User: The target is an HPt domain-containing protein from Desulfovibrionaceae: MLRDISRRYFADEFELNEPDVEELIQEALTTLAKGIEKLEQCFDQGHEAAELKEIAHALKGNLLNMGLPDQAQKALDVEDELEQDRELARSHFLALKRELENF
The starting binder is an antibody Fv: VH: QVQLVQSGAEVKKPGASVKVSCRASGYTITNRQFSWVRQAPGQGLEWMGWINVMFGETDYSQKLQGRVTMTTDTSTNTVYMELRTLQSDDTAVYYCARVVFIWSGLSAEIAFAVWGQGTTVTVSS VL: DVVMTQSPLSLPVTLGQPASISCRSSQSLVNSNGNNGLNWFQQGPGQSPRRLIYKASIRYSGVPDRFSGSGSGTDFTLKISRVEAEDVGVYYCMQSLDTRATFGGGTKVEIK

The predicted pose of the binder on its target:
Amino acid sequence: MLRDISRRYFADEFELNEPDVEELIQEALTTLAKGIEKLEQCFDQGHEAAELKEIAHALKGNLLNMGLPDQAQKALDVEDELEQDRELARSHFLALKRELENF
Amino acid sequence: QVQLVQSGAEVKKPGASVKVSCRASGYTITNRQFSWVRQAPGQGLEWMGWINVMFGETDYSQKLQGRVTMTTDTSTNTVYMELRTLQSDDTAVYYCARVVFIWSGLSAEIAFAVWGQGTTVTVSS
Amino acid sequence: DVVMTQSPLSLPVTLGQPASISCRSSQSLVNSNGNNGLNWFQQGPGQSPRRLIYKASIRYSGVPDRFSGSGSGTDFTLKISRVEAEDVGVYYCMQSLDTRATFGGGTKVEIK
Repeated sequence: MLRDISRRYFADEFELNEPDVEELIQEALTTLAKGIEKLEQCFDQGHEAAELKEIAHALKGNLLNMGLPDQAQKALDVEDELEQDRELARSHFLALKRELENF
Repeated sequence: QVQLVQSGAEVKKPGASVKVSCRASGYTITNRQFSWVRQAPGQGLEWMGWINVMFGETDYSQKLQGRVTMTTDTSTNTVYMELRTLQSDDTAVYYCARVVFIWSGLSAEIAFAVWGQGTTVTVSS
Repeated sequence: DVVMTQSPLSLPVTLGQPASISCRSSQSLVNSNGNNGLNWFQQGPGQSPRRLIYKASIRYSGVPDRFSGSGSGTDFTLKISRVEAEDVGVYYCMQSLDTRATFGGGTKVEIK
């Protein structure tokens, strides 16, 4: 579902053939998975809000550039919440992570 | 088809400002990023900066920082570039381009997808 | 800033013969994924630039297979195996190691 949205985005925006589109998707998924894992680890280890915001900001960029603006907005919400309500930010991050696991 | 159509040629005096428009058709600009590149007569391409429409984020070349502003109007599906305090060496063709970022961890590569037709800006006294 | 240097500045070529264009960067263009952030563009006379190659060697859809890119790190080459009349114009390399692109000075390909 999200993968099909992202595949069409890359195909349309880059005008690439199918093998090259699949390669871009795999690179994006690898980058996204690393960012999710890092953010979760930093949450678990009690890292500073500034560091968490930097990672959330990168996730936002990744998701937008995969053609997933709704998910990018959710990552921005996490980024914005981190200094005001860290537990809410973590809850929203975990919800976003679950949404992306079905990619 | 996706097209970027730019505003017409401009003639300006030194010290003035110019605002070039770039209207997209075939898609909405809302979830997209755009860059501006200029080319002085007989010279190569010079990157000016980019704008992320959804988040309003910008980054400008160091050379132009403080003189350039990029904005958008989603109601007219248009991206703008304004260059202030014009001098004769700002005479160039100004291109807008659809760009796509491909992230690699905390960094990204920029890819230029679609270019506008260019807008000639002439600065003469 | 990353400085991109192209050579030659002018490349007269006979129709049907190969062409080779060099691009060098002031620092490595290998990104954190191991890919090279190096792109090639062609600008025909009076035209907007058009994209040819990304990641040093990958052609965009619709780009003829007579165009090929190679190289890694700081040294890159664009080759045209058999130049056609439509290939005239100025070729630019561009680093895209990050979102702050830098272009080379260009190489003018012309038919002699």
Where do they meet?

Expert: The site is mostly helical. The heavy chain covers target residues from K60 to L76, along with Y9, E13 and F14, while the light chain meets F14, the loop at E15 and L16, and E27. H: and L: mark the binder's heavy and light chains, target residues have no prefix, and numbering is sequential along each chain. All structures and binding effects here are computed predictions, not experimental findings.

User: Quick check on H:N31→H: gain, loss, or wash?

Expert: A predicted gain. In CDR-H1, histidine rests against P69 just as asparagine does, so the contacts don't explain the improvement. This mutant becomes the template, the best design so far, on which further mutations are made.

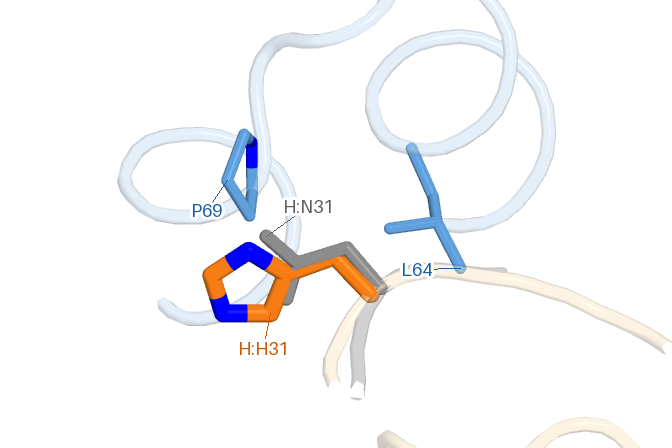
H:N31→H beside L64 and P69, with the old side chain gray, the new one orange and target residues blue. The close-ups each come from a single predicted structure, whose polar contacts are dashed; some don't hold up in repeat predictions, and the text doesn't count them.

User: Is L:Y54→E + L:I58→K harmful or helpful?

Expert: Neither, by prediction, so the template stays. The framework tyrosine lies against F14 and L16, whereas glutamate finds no steady partner. In CDR-L2, lysine replaces glancing contacts with a salt bridge to E23. That bridge may offset the losses, which include two other contacts with F14 and the L:N35 hydrogen bond to E27.

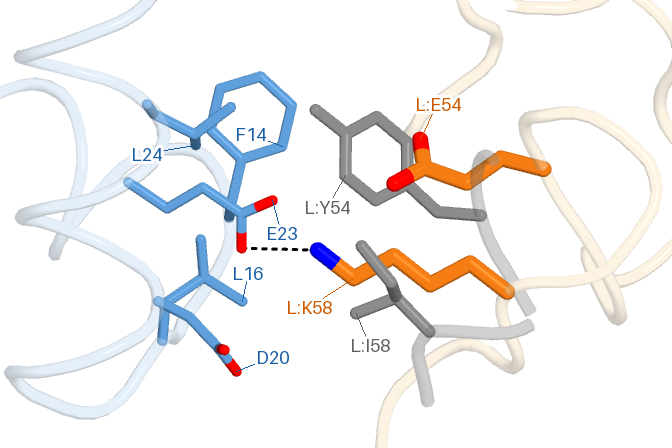
L:Y54→E + L:I58→K with target residues F14, L16, D20 and E23.

User: Does the H:F55→L mutant retain less affinity than the template?

Expert: Yes, it is predicted to retain far less. This CDR-H2 phenylalanine spans K60, L64, A72 and L76, but leucine reaches only K60, and neighboring H:M54 trades P69 for A72. The broad ring probably covers this largely nonpolar patch in a way the smaller side chain cannot.

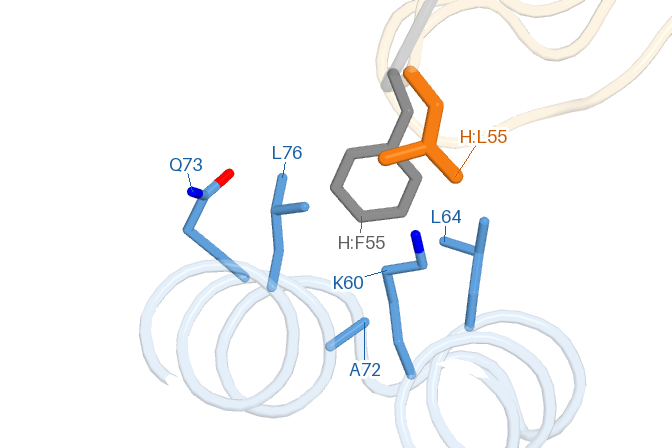
H:F55→L with target residues K60, L64, A72 and L76.

User: Does H:R32→Y + H:R98→E help or hurt?

Expert: It hurts badly in the prediction. Both arginines, in CDR-H1 and CDR-H3 respectively, form salt bridges with E13, and H:R98 also hydrogen-bonds to Y9. The mutant cannot be placed reliably on the target, so its contacts are unknown. Removing two positive charges and adding a negative one near E13 is a plausible cause.

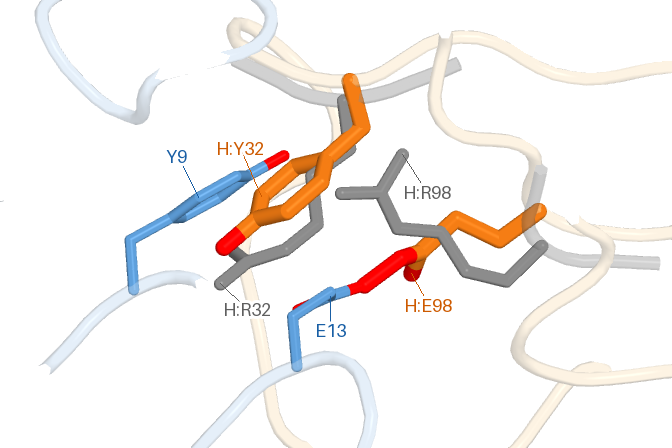
H:R32→Y + H:R98→E with target residues Y9 and E13.

User: Would H:N52→A bind more weakly than the template, or more strongly?

Expert: More weakly, as modelled. This CDR-H2 asparagine only grazes L64, and alanine makes no lasting contact. However, the salt bridge from H:E57 to K60 disappears, suggesting that the asparagine helps position its loop.

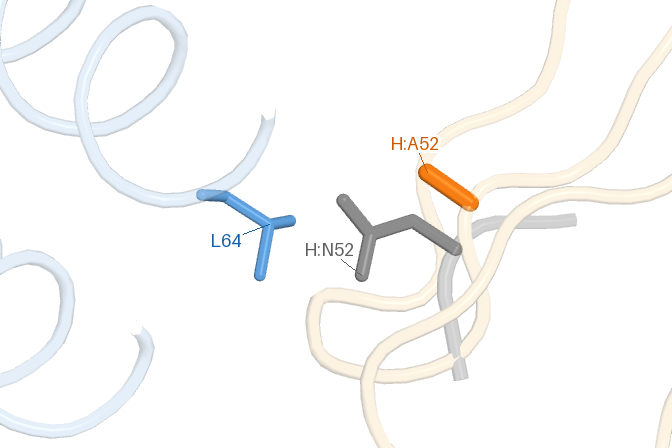
H:N52→A with target residue L64.

User: Is H:F55→H + H:F101→N a gain-of-affinity change?

Expert: No, predicted affinity falls sharply. The more polar histidine loses the phenylalanine's whole patch, while asparagine at H:101 in CDR-H3 keeps both the backbone hydrogen bond and the packing with N65. The binder also shifts, and H:W103 stops packing against G61 and N62. The contacts point toward H:55, though the two mutations aren't tested separately.

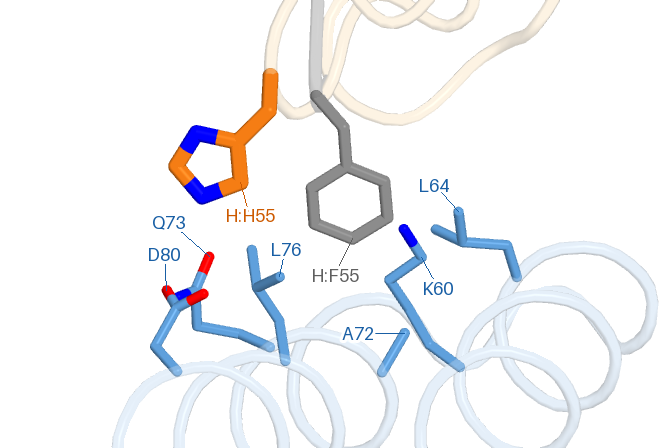
H:F55→H with target residues K60, L64, A72 and L76.

User: Gain, loss, or wash for H:G105→R + L:I58→M?

Expert: A predicted loss. The CDR-H3 glycine sits lightly by T31 and A58, and arginine there brings a positive charge close to K34. Methionine, like isoleucine, only brushes D20. Charge repulsion or the loss of glycine's flexibility may outweigh a new hydrogen bond from L:Y54 to D20.

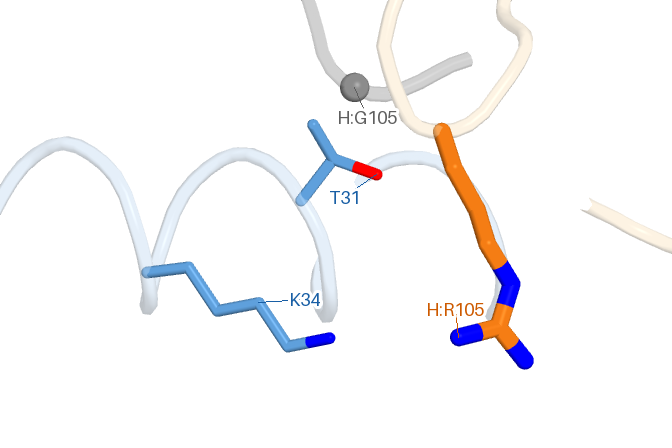
H:G105→R near target residues T31 and K34, with the old binder laid onto the new pose.

User: Is H:N52→R + H:L106→D helpful or harmful?

Expert: Very harmful, the predictions suggest. Arginine gains packing with L64 and a hydrogen bond to N65, and aspartate in CDR-H3 pairs with K34. But leucine's contacts with E54 and I55 vanish, as do the links from H:E57 to K60 and H:R98 to Y9. The new polar contacts apparently fail to repay those lost.

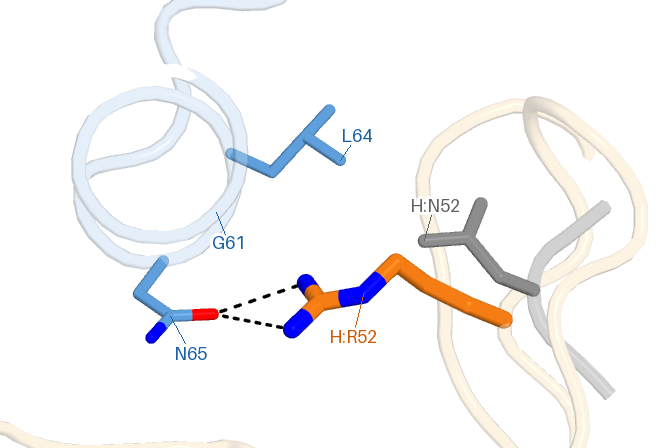
H:N52→R with target residues G61, L64 and N65.

User: Does H:W103→Y + H:S107→R retain less affinity than the template?

Expert: No, it is predicted to hold more, and both CDR-H3 mutations enter the template. Tyrosine still lies over A58, G61 and N62, but gives up tryptophan's contact with N65 and its hydrogen bond to the G61 backbone. Neither serine nor arginine at H:107 steadily touches the target. These contacts leave the gain unexplained, and neither mutation can be credited alone.

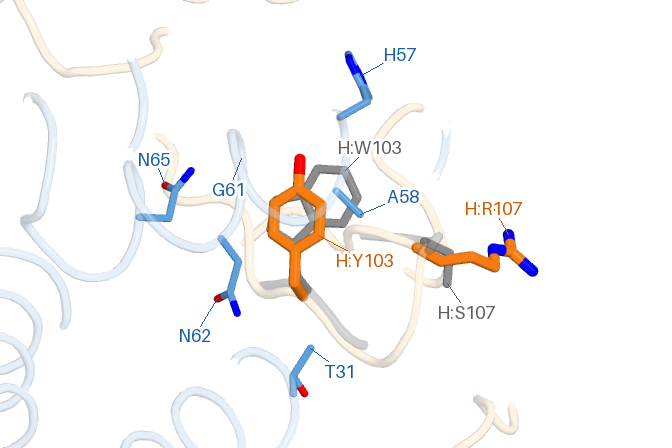
H:W103→Y + H:S107→R with target residues A58, G61, N62 and N65.

User: Does H:H31→W + H:F55→L help or hurt?

Expert: It is expected to hurt greatly. Tryptophan extends beyond P69 to Y9, L64 and G67, but leucine again keeps only K60, and H:M54 and H:L106 lose packing. Since H:F55→L also fares badly alone, the likely reading is that extra surface at H:31 cannot replace that ring.

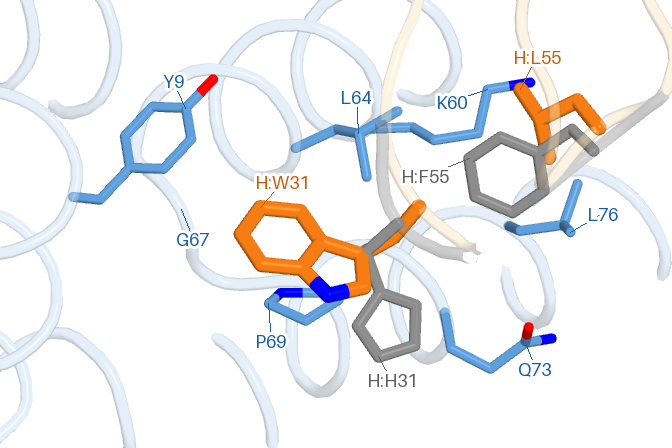
H:H31→W + H:F55→L with target residues Y9, K60, L64, P69 and L76.

User: Would H:Q33→P + H:Y103→W make binding weaker or stronger?

Expert: Much weaker, by prediction. Proline in CDR-H1 loses glutamine's light contact with L64 and N65, and the H:R98 bond to Y9 breaks. Tryptophan keeps tyrosine's packing and adds hydrogen bonds with T31 and G61. Proline may distort its loop, but the return to tryptophan could also contribute.

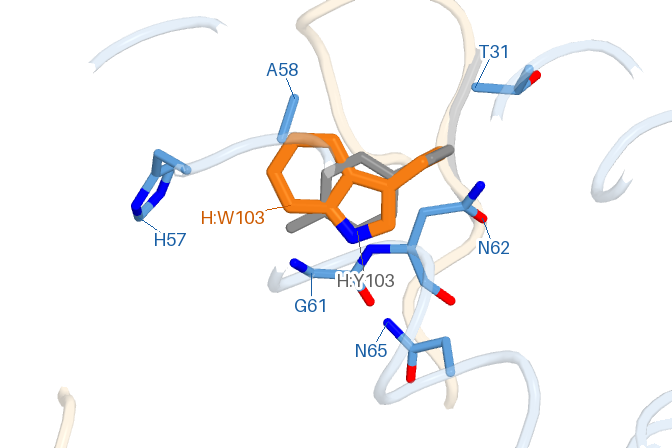
H:Y103→W with target residues T31, A58, G61 and N62.

User: Is H:A111→V + H:A113→Q a gain-of-affinity pair?

Expert: Yes, computed affinity improves, and this mutant becomes the template. Both positions lie in CDR-H3. Valine keeps alanine's contact with F14, while glutamine reaches F14 from a position that previously just skims E13. H:Q33 also gains a hydrogen bond to N65. Fuller packing around the F14 ring may explain the pair's benefit.

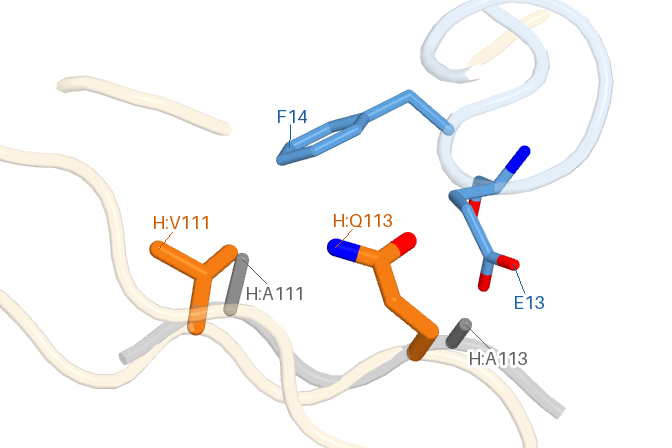
H:A111→V + H:A113→Q with target residues E13 and F14.

User: Quick check on H:L106→F: gain, loss, or wash?

Expert: A predicted wash, so the template keeps leucine. Leucine touches E54 and I55, whereas phenylalanine touches K38, I55 and A58. Either hydrophobic side chain seems to serve beside I55.

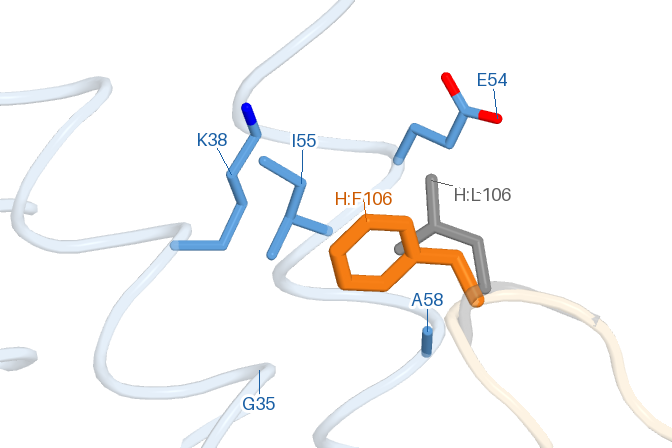
H:L106→F with target residues K38, E54, I55 and A58.

User: Is H:Q33→R + H:F101→I harmful or helpful?

Expert: Very harmful, as modelled. Both positions keep their hydrogen bonds to N65, so the damage looks indirect. Despite some new packing elsewhere, H:F55 loses L64, H:R98 loses Y9 and H:I102 loses L24. The altered side chains may unsettle the surrounding loops.

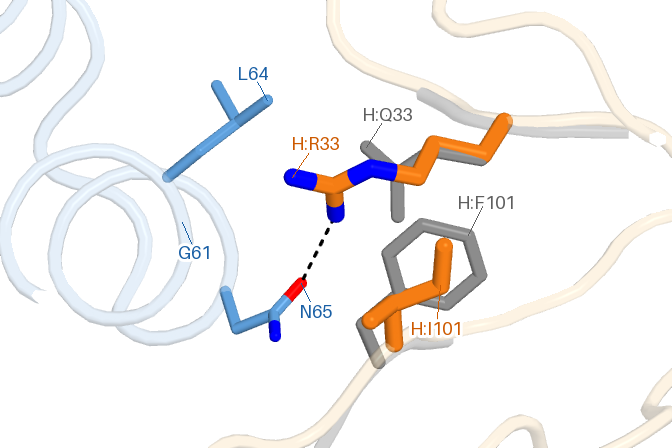
H:Q33→R + H:F101→I with target residues G61, L64 and N65.

User: Does H:Y103→T + H:S104→R retain less affinity than the template?

Expert: Yes, it is predicted to retain less. Threonine touches T31 and N62 and hydrogen-bonds to N65, but loses the ring's packing with A58 and G61. Arginine forms a salt bridge with E27, where serine only grazes T31. The missing ring, along with lost hydrogen bonds from H:Q33 and H:R98, probably outweighs the additions.

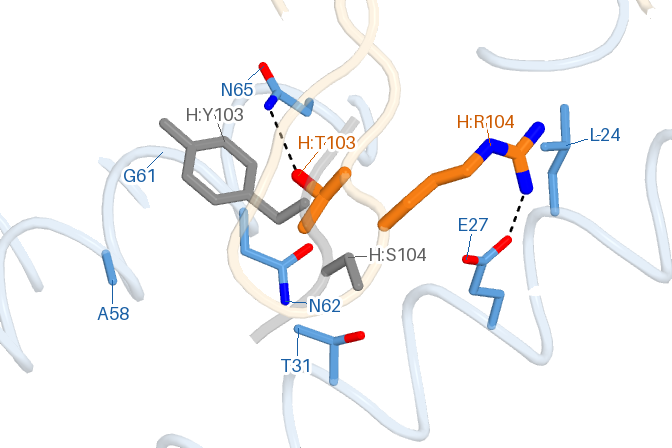
H:Y103→T + H:S104→R with target residues E27, T31, A58, G61 and N65.

User: Which design is best overall?

Expert: The one carrying H:N31→H + H:W103→Y + H:S107→R + H:A111→V + H:A113→Q. It is predicted to bind far better than the start, with a confidently modelled interface.

Its sequence is: VH: QVQLVQSGAEVKKPGASVKVSCRASGYTITHRQFSWVRQAPGQGLEWMGWINVMFGETDYSQKLQGRVTMTTDTSTNTVYMELRTLQSDDTAVYYCARVVFIYSGLRAEIVFQVWGQGTTVTVSS VL: DVVMTQSPLSLPVTLGQPASISCRSSQSLVNSNGNNGLNWFQQGPGQSPRRLIYKASIRYSGVPDRFSGSGSGTDFTLKISRVEAEDVGVYYCMQSLDTRATFGGGTKVEIK

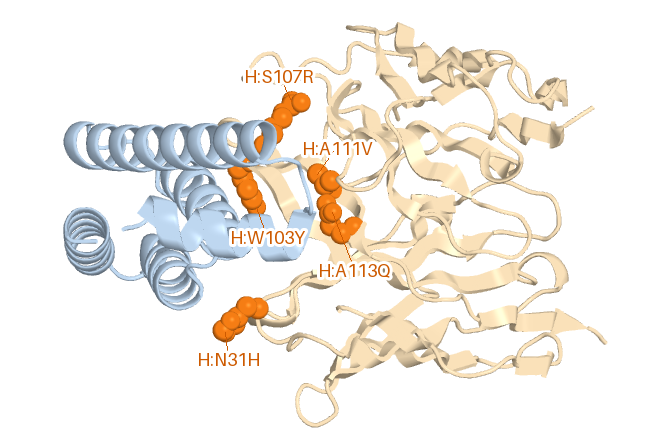
The whole final complex, with the target pale blue, the binder pale orange and side chains that differ from the start as orange spheres.

User: What does this target want from a binder?

Expert: The predictions most clearly favor phenylalanine at H:55, spread across K60, L64, A72, Q73 and L76, with asparagine kept nearby at H:52. Histidine is preferred to asparagine at H:31, and either leucine or phenylalanine suits H:106.

Paired mutations give less certain support to arginines at H:32 and H:98 facing E13, tyrosine at H:103 over A58 and G61 together with arginine at H:107, and valine and glutamine at H:111 and H:113 against F14. In the modelled complex, H:I102, L:Y54 and L:Y60 complete the nonpolar cover around F14 and L16, while H:E57, L:R51 and L:K55 supply opposite charges for K60, E15 and E27.

The predictions argue against shrinking H:55 or removing the positive charges beside E13. More tentatively, they disfavor arginine at H:105 near K34, aspartate at H:106, threonine at H:103, and proline or arginine at H:33. They favor preserving existing packing and hydrogen bonds over trading them for a new salt bridge.